Minibinder substitutions against an HPr family phosphocarrier protein

The target was an HPr family phosphocarrier protein from Alphaproteobacteria.

Target sequence: MAAVTIQTGALGIKKKVLVTNARGLHARAAAKVVKLSEQFQCDITVRHGDQSASGKSMLDLLMLAATPGSEIEIEAHGADAVNAVDALAALVTRKFDEE

Starting binder: SRERERELAERAMAEFRRAVDRLIKEKNLDDLRPPYEEMQEQLEEAARNSPAPELRRLRRLMRRFVDDLEADPEEDEEEEED

Co-folded model of the target and the binder:
Amino acid sequence: MAAVTIQTGALGIKKKVLVTNARGLHARAAAKVVKLSEQFQCDITVRHGDQSASGKSMLDLLMLAATPGSEIEIEAHGADAVNAVDALAALVTRKFDEE
Amino acid sequence: SRERERELAERAMAEFRRAVDRLIKEKNLDDLRPPYEEMQEQLEEAARNSPAPELRRLRRLMRRFVDDLEADPEEDEEEEED
Repeated sequence: MAAVTIQTGALGIKKKVLVTNARGLHARAAAKVVKLSEQFQCDITVRHGDQSASGKSMLDLLMLAATPGSEIEIEAHGADAVNAVDALAALVTRKFDEE
Repeated sequence: SRERERELAERAMAEFRRAVDRLIKEKNLDDLRPPYEEMQEQLEEAARNSPAPELRRLRRLMRRFVDDLEADPEEDEEEEED
């Protein structure tokens, strides 16, 4: 394990989660991600493969093309980072409240 | 060409705006409006600055977006039994 360099806001909180809803990270799901992300005081990044997206940008999220079965990584930096990552991961696990 | 693809993307954006504005009202999707408005600005920027393959990708994304809003959330292939 590499030594942690202490910098304000340098280290992010990350969580990996599986997309299991039938339509994946589609328009309505992406909108729910943005709505939830906007409730937090932090920078949120969602990754799928080599692509990354701001959790607060619906276009970015849609361009991830996270279909059913995709694994995504939610990373947040800032004041609410732990709460944001936990809330977003739970939203994905709940299948974006669509099923 | 890039110029033709940009022109097609701009037309697609106009059609997209009309369709999404209608669907937000019809399906009570007001929560969608703020991120959608930001997306419109991003699409305009991309249309000016993106190469042809990316413009085609954006047009396809806009079509899928509208189709997704028109469909019921659980209307997929659940009807395929065999």

All structures and binding effects described here were computed with a model rather than measured.

Scoring the first mutant, K27Q with Q42F, suggested much poorer binding than the starting design, which remained the current lead. Binder Lys27, in helix 1, had sat near the like charge of target Arg28, while Gln42, in helix 2, had hydrogen-bonded to target Ser57 and packed against Leu59. Phenylalanine cannot make that bond, but with no reliable pose for the mutant, the cause stayed uncertain.

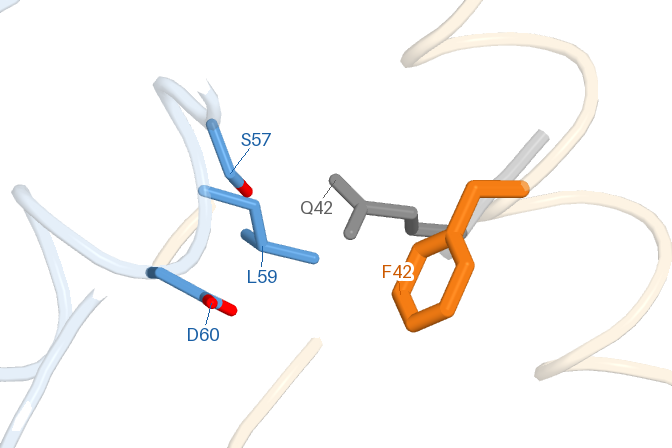
Q42F near target Ser57, Leu59 and Asp60, with the old side chain gray, the new one orange and target residues blue. The close-ups each come from a single predicted structure, whose polar contacts are dashed; the description keeps to bonds found in a majority of the models.

The R57N/L58E mutant's predicted engagement with the target faded. In binder helix 3, Arg57 had lain against target Met63 and hydrogen-bonded to its backbone, and Leu58 had grazed Leu59 and Met63. Neither replacement kept a steady contact, and binder Gln42 lost its hydrogen bond. Asparagine may have been too short, or glutamate too polar for this greasy patch.

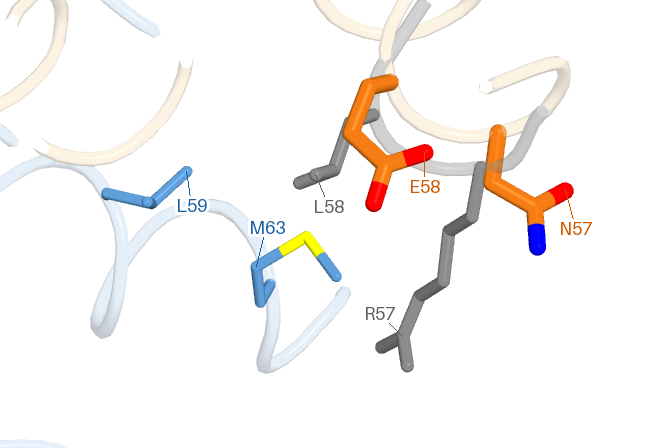
R57N and L58E near target Leu59 and Met63.

Against the current lead, Q42M with A71S lost on predicted binding. Binder Met42 still packed on target Leu59 but gave up the bond to Ser57. In helix 3, Ser71 formed a backbone hydrogen bond to target Arg28, which Ala71 had only brushed, and binder Pro73 settled against the same arginine. These gains apparently did not cover the cost.

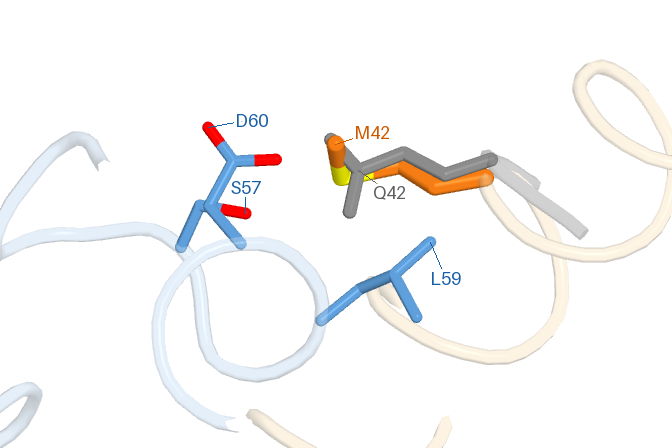
Q42M near target Ser57, Leu59 and Asp60.

With D31E, Y36M and E54Y, modelled binding was greatly diminished. Binder Asp31, in helix 2, had formed a salt bridge with target Lys35, whereas Tyr36 and Glu54 had only skimmed target Met58 and Met63, respectively. Glutamate retains the charge of aspartate, so the chemistry offered no obvious explanation, and the mutant could not be placed with confidence.

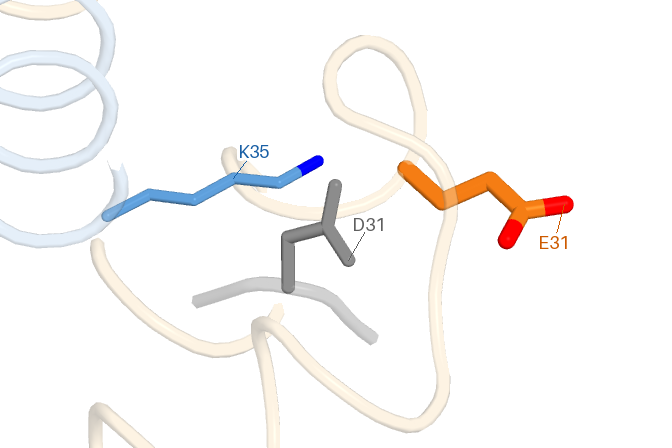
D31E near target Lys35, with the mutant overlaid on the earlier pose.

Once the binder acquired Y36Q, D68H and A71W, the complex was predicted to be far less stable. Binder Asp68, in helix 3, had paired with target Arg23 and rested on His26. Histidine removed that negative charge, tryptophan added bulk where Ala71 had approached Arg23 and Arg28, and glutamine replaced the ring near target Met58. No dependable pose emerged to separate these effects.

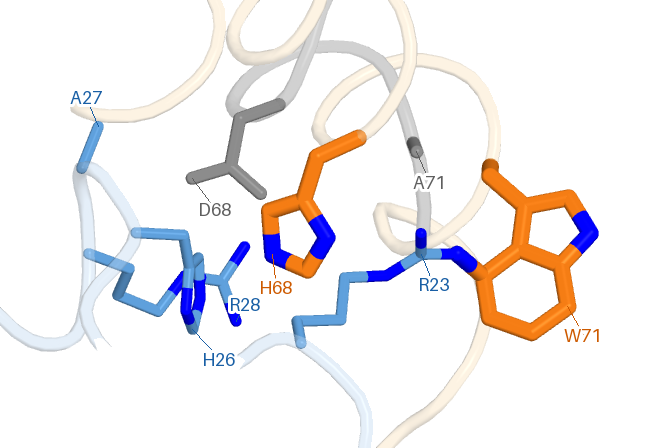
D68H and A71W near target Arg23, His26, Ala27 and Arg28.

Scoring D31Q, L32R and L69Y together suggested much poorer binding. Binder Asp31 had been paired with target Lys35, Leu32 had packed on Ala31, and Leu69 had lightly met Ala27 and Arg28. Removing an acid and adding an arginine plausibly suited this positively charged target helix badly, although the pose was too uncertain to confirm it.

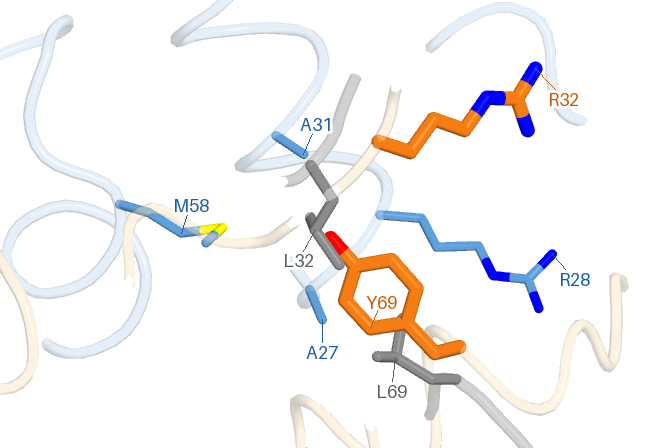
L32R and L69Y near target Ala27, Arg28, Ala31 and Met58, with the mutant overlaid on the earlier pose.

The Y36M/Q42F/D76Y mutant's predicted engagement fell sharply. Binder Tyr36 had made only glancing contact with target Met58, Gln42 had bonded to Ser57, and loop residue Asp76 had no steady partner. Again there was no trustworthy pose. Y36M and Q42F had each appeared in an earlier mutant that fared as badly, but neither was tested alone.

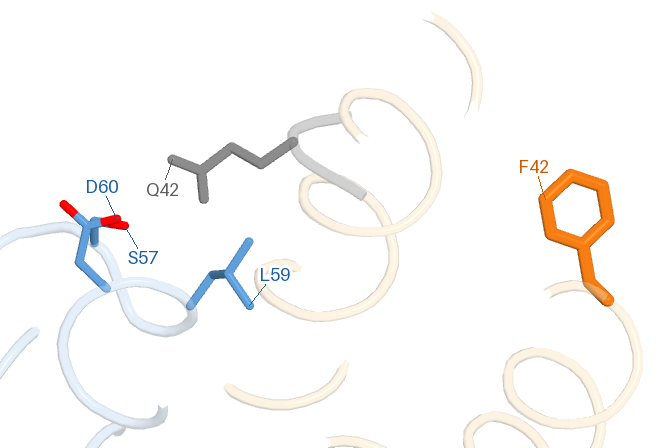
Q42F near target Ser57, Leu59 and Asp60, with the mutant overlaid on the earlier pose.

Against the current lead, P35L with E74Y came out behind on predicted binding. Binder Pro35, in helix 2, had packed on target Val34 and Met58, and leucine extended this to Ala31 and Lys35. Loop position 74 had no steady contact before or after. The contacts did not explain the loss, which showed that touching more of the target need not help.

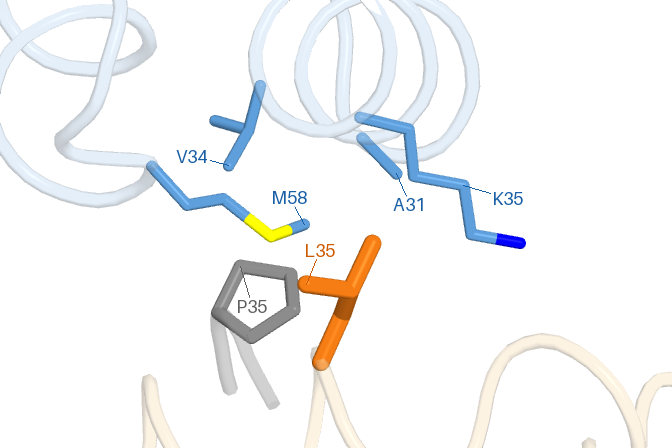
P35L near target Ala31, Val34, Lys35 and Met58.

For mutant L32K/F65V/P73Q, computed binding was diminished. Binder Phe65, in helix 3, had spanned target Ala27, Met58 and Leu62, but the smaller valine reached only Ala27. Lys32 lost the packing on target Ala31, and Gln73 lost a faint contact with Arg23. The pose shifted, bringing binder Tyr36 onto Met58 and taking Leu61 off Leu59. Thinner hydrophobic packing was a likely cause.

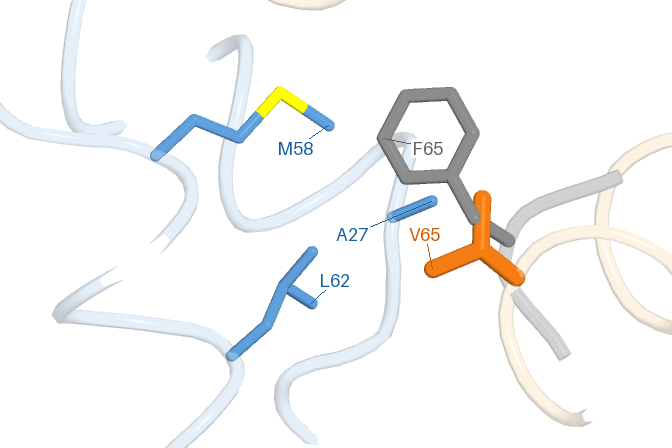
F65V near target Ala27, Met58 and Leu62.

With the binder carrying D68W and E74D, the complex was expected to be far less stable. Binder Trp68 still lay on target His26 but could not replace the salt bridge to Arg23. Position 74 remained without a steady partner, so the change at 68 was the likelier culprit, though it was not isolated.

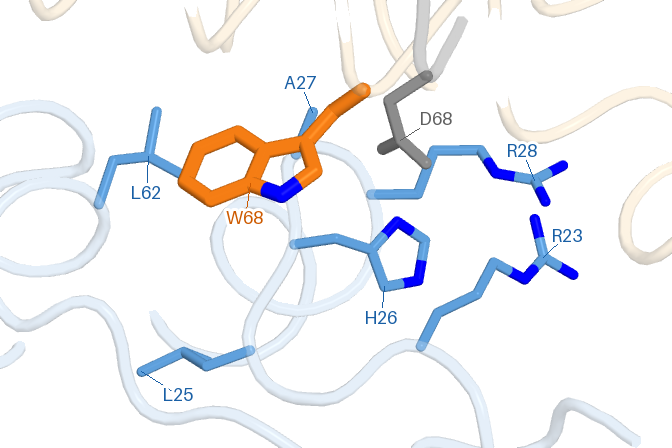
D68W near target Arg23, His26, Ala27 and Arg28.

Scoring L43F with L69S pointed to much poorer binding. Phe43, in binder helix 2, packed on target Leu59 as leucine had, while Ser69 lost the light contact with Ala27 and Arg28. Elsewhere, binder Leu32 and Tyr36 gained packing around target Ala31, Lys32 and Lys35, but Pro35 and Phe65 left Met58, and Leu61 left Leu59. The interface seemed to have traded away its hydrophobic center.

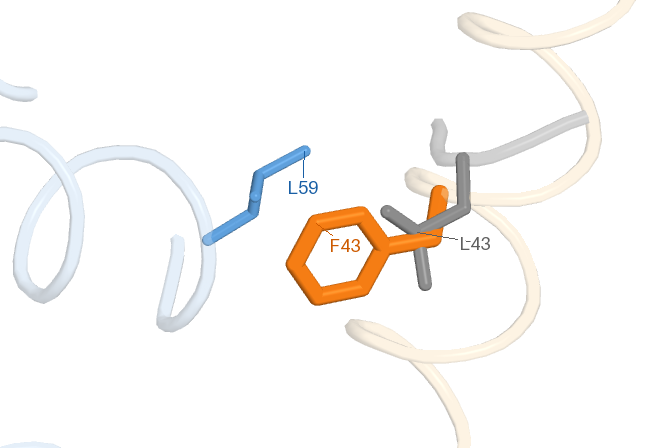
L43F near target Leu59.

The L61I/D68Y/L69E mutant's modelled engagement weakened. Binder Leu61, in helix 3, had covered target Leu59, Leu62 and Met63, whereas the beta-branched isoleucine merely grazed Leu59. Tyr68 stayed on target His26 and exchanged the Arg23 salt bridge for a hydrogen bond to its backbone, and Glu69 made only faint contacts. The pose moved and binder Phe65 came off Met58 and Leu62, again suggesting a cost to uncovering that patch.

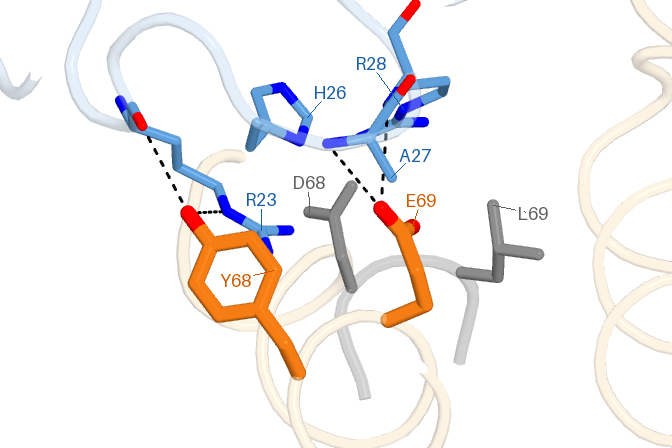
D68Y and L69E near target Arg23, His26, Ala27 and Arg28.

Against the current lead, still the starting design, L29F with Q42D won on predicted binding, and both substitutions were carried forward. In the binder loop before helix 2, Phe29 packed against target Arg28, which leucine had hardly reached. An aromatic face is a good partner for an arginine side chain. Binder Asp42 kept the packing on target Leu59 without the Ser57 hydrogen bond, so that bond was evidently dispensable here. The gain could not be divided between the substitutions.

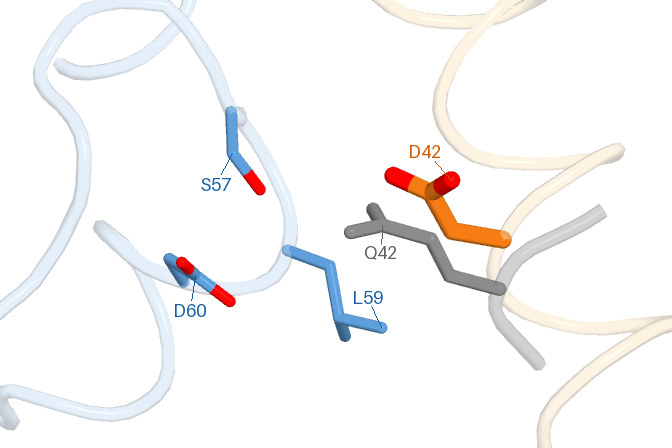
Q42D near target Ser57, Leu59 and Asp60.

In mutant E54R/D72E/D82Q, predicted binding was enhanced, and it became the current lead. Binder loop residue Asp72 had only brushed target Arg28. The longer glutamate formed a salt bridge with it, packed on Arg23 and Arg28, and hydrogen-bonded to His26, despite coming near the like charge of Glu98. Binder Glu75 also gained a salt bridge to Arg28. Arg54 just reached target Met63 and position 82 had no steady contact, making D72E the most plausible contributor, though it was not tested alone.

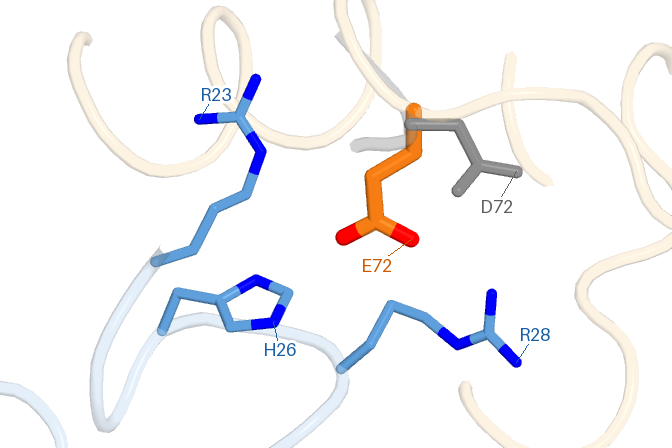
D72E near target Arg23, His26 and Arg28.

When the new lead acquired L32I and M39F, the complex was predicted to be less stable. Binder Leu32 had by now been packing on target Arg28 and Met58, and isoleucine swapped Met58 for Ala31. Phe39, in helix 2, retained methionine's contacts with target Met58, Leu59 and Leu62, but binder Leu43 came off Leu59. Gains at target Lys35 and Ala27 apparently did not offset the looser cover on the hydrophobic patch.

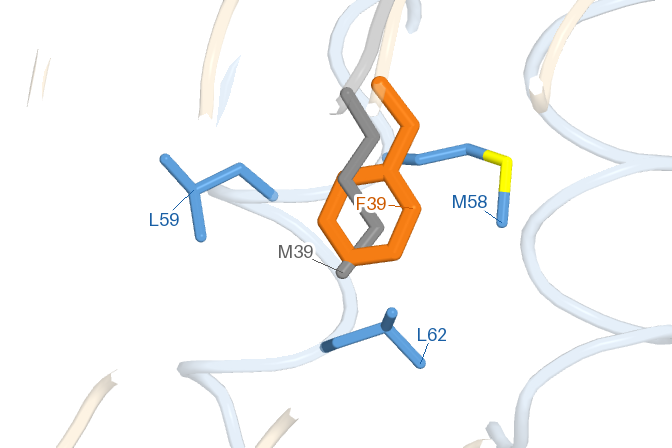
M39F near target Met58, Leu59 and Leu62.

Scoring E38W with M39Q suggested far poorer binding. Binder Glu38, in helix 2, had sat near the like charge of the target's own Glu38, and tryptophan removed that charge while adding bulk. Glutamine put a polar amide where binder Met39 had lain on target Met58, Leu59 and Leu62. Either might have disrupted the fit, but the model gave no credible pose.

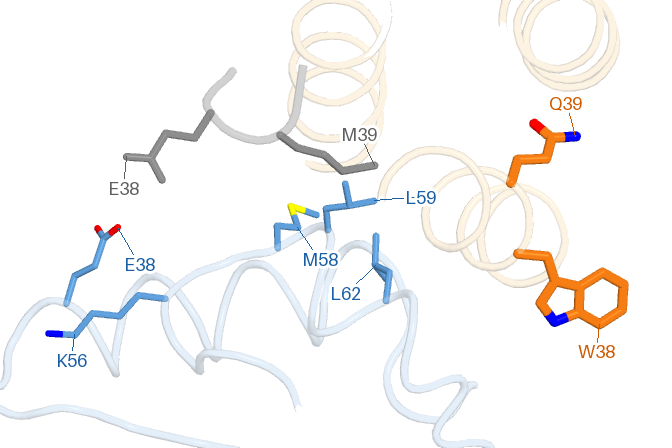
M39Q and E38W near target Glu38, Lys56, Met58, Leu59 and Leu62, with the mutant overlaid on the earlier pose.

The F29L/R54Y mutant's computed engagement declined. Binder Leu29 still packed on target Arg28, but Leu69 no longer did. Tyr54, in helix 3, rested more fully on target Met63 than arginine had, with no net benefit. The result agreed with a preference for phenylalanine at 29, although the second substitution left that unproven.

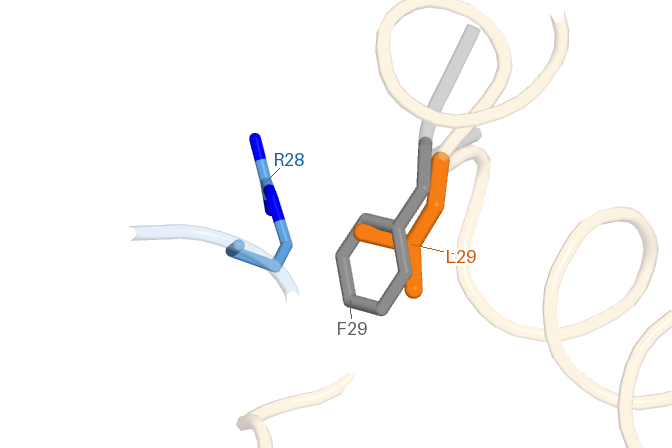
F29L near target Arg28.

Against the current lead, L32I with E75G lost on predicted binding. Binder Ile32 again kept target Arg28 while exchanging Met58 for Ala31, and glycine removed the salt bridge from loop residue Glu75 to Arg28. Both losses were plausible causes, and the repeated departure from Met58 suggested that leucine's shape fitted position 32 better.

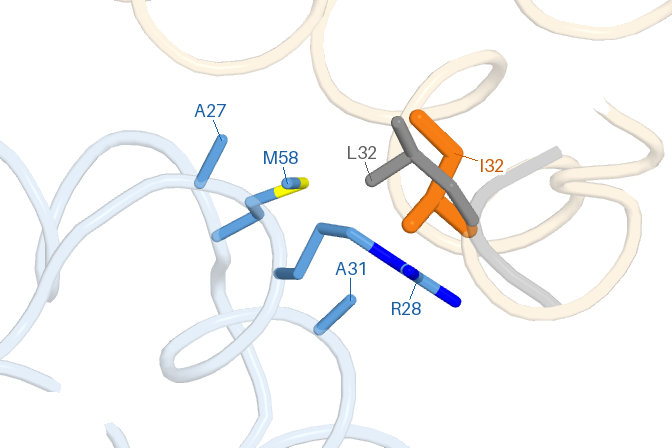
L32I near target Ala27, Arg28, Ala31 and Met58.

The best design overall carried L29F, Q42D, E54R, D72E and D82Q. It had a confidently modelled interface and was predicted to bind far better than the starting design.

Final binder: SRERERELAERAMAEFRRAVDRLIKEKNFDDLRPPYEEMQEDLEEAARNSPAPRLRRLRRLMRRFVDDLEAEPEEDEEEEEQ

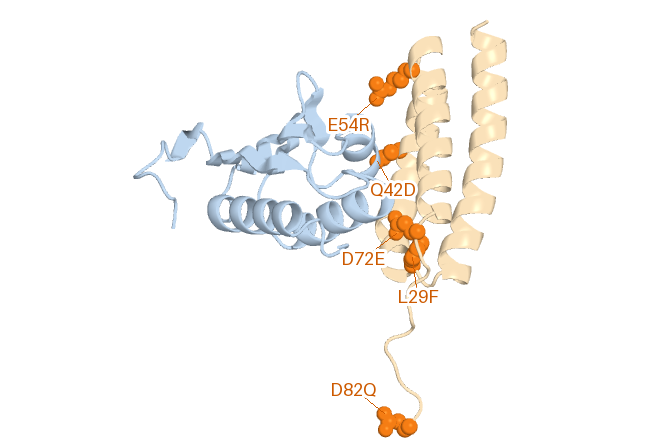
The final complex, with the target pale blue, the binder pale orange and side chains that differ from the start as orange spheres.

The predictions favored a binder that covered the target's hydrophobic patch of Met58, Leu59, Leu62 and Met63 with well-fitted nonpolar side chains: Leu32, Pro35, Met39, Leu43, Leu61 and Phe65. At the rim, binder Arg57 was long enough to bond to the Met63 backbone, and a short acid was accepted at 42. The target's basic side favored acids, with binder Asp31 pairing with Lys35, and Glu72 and Glu75 with Arg28, against which Phe29 and Leu69 also packed. Binder Asp68 was also worth keeping, since every mutant replacing it scored lower, though its Arg23 salt bridge was not a feature of the final interface.

The predictions disfavored smaller, beta-branched or polar replacements over the hydrophobic patch, added bulk at binder positions 35, 39, 42 and 43, positive charge at 32, and removal of the acids facing the target's basic residues. Because every mutant combined substitutions, these preferences for individual positions remained inferences.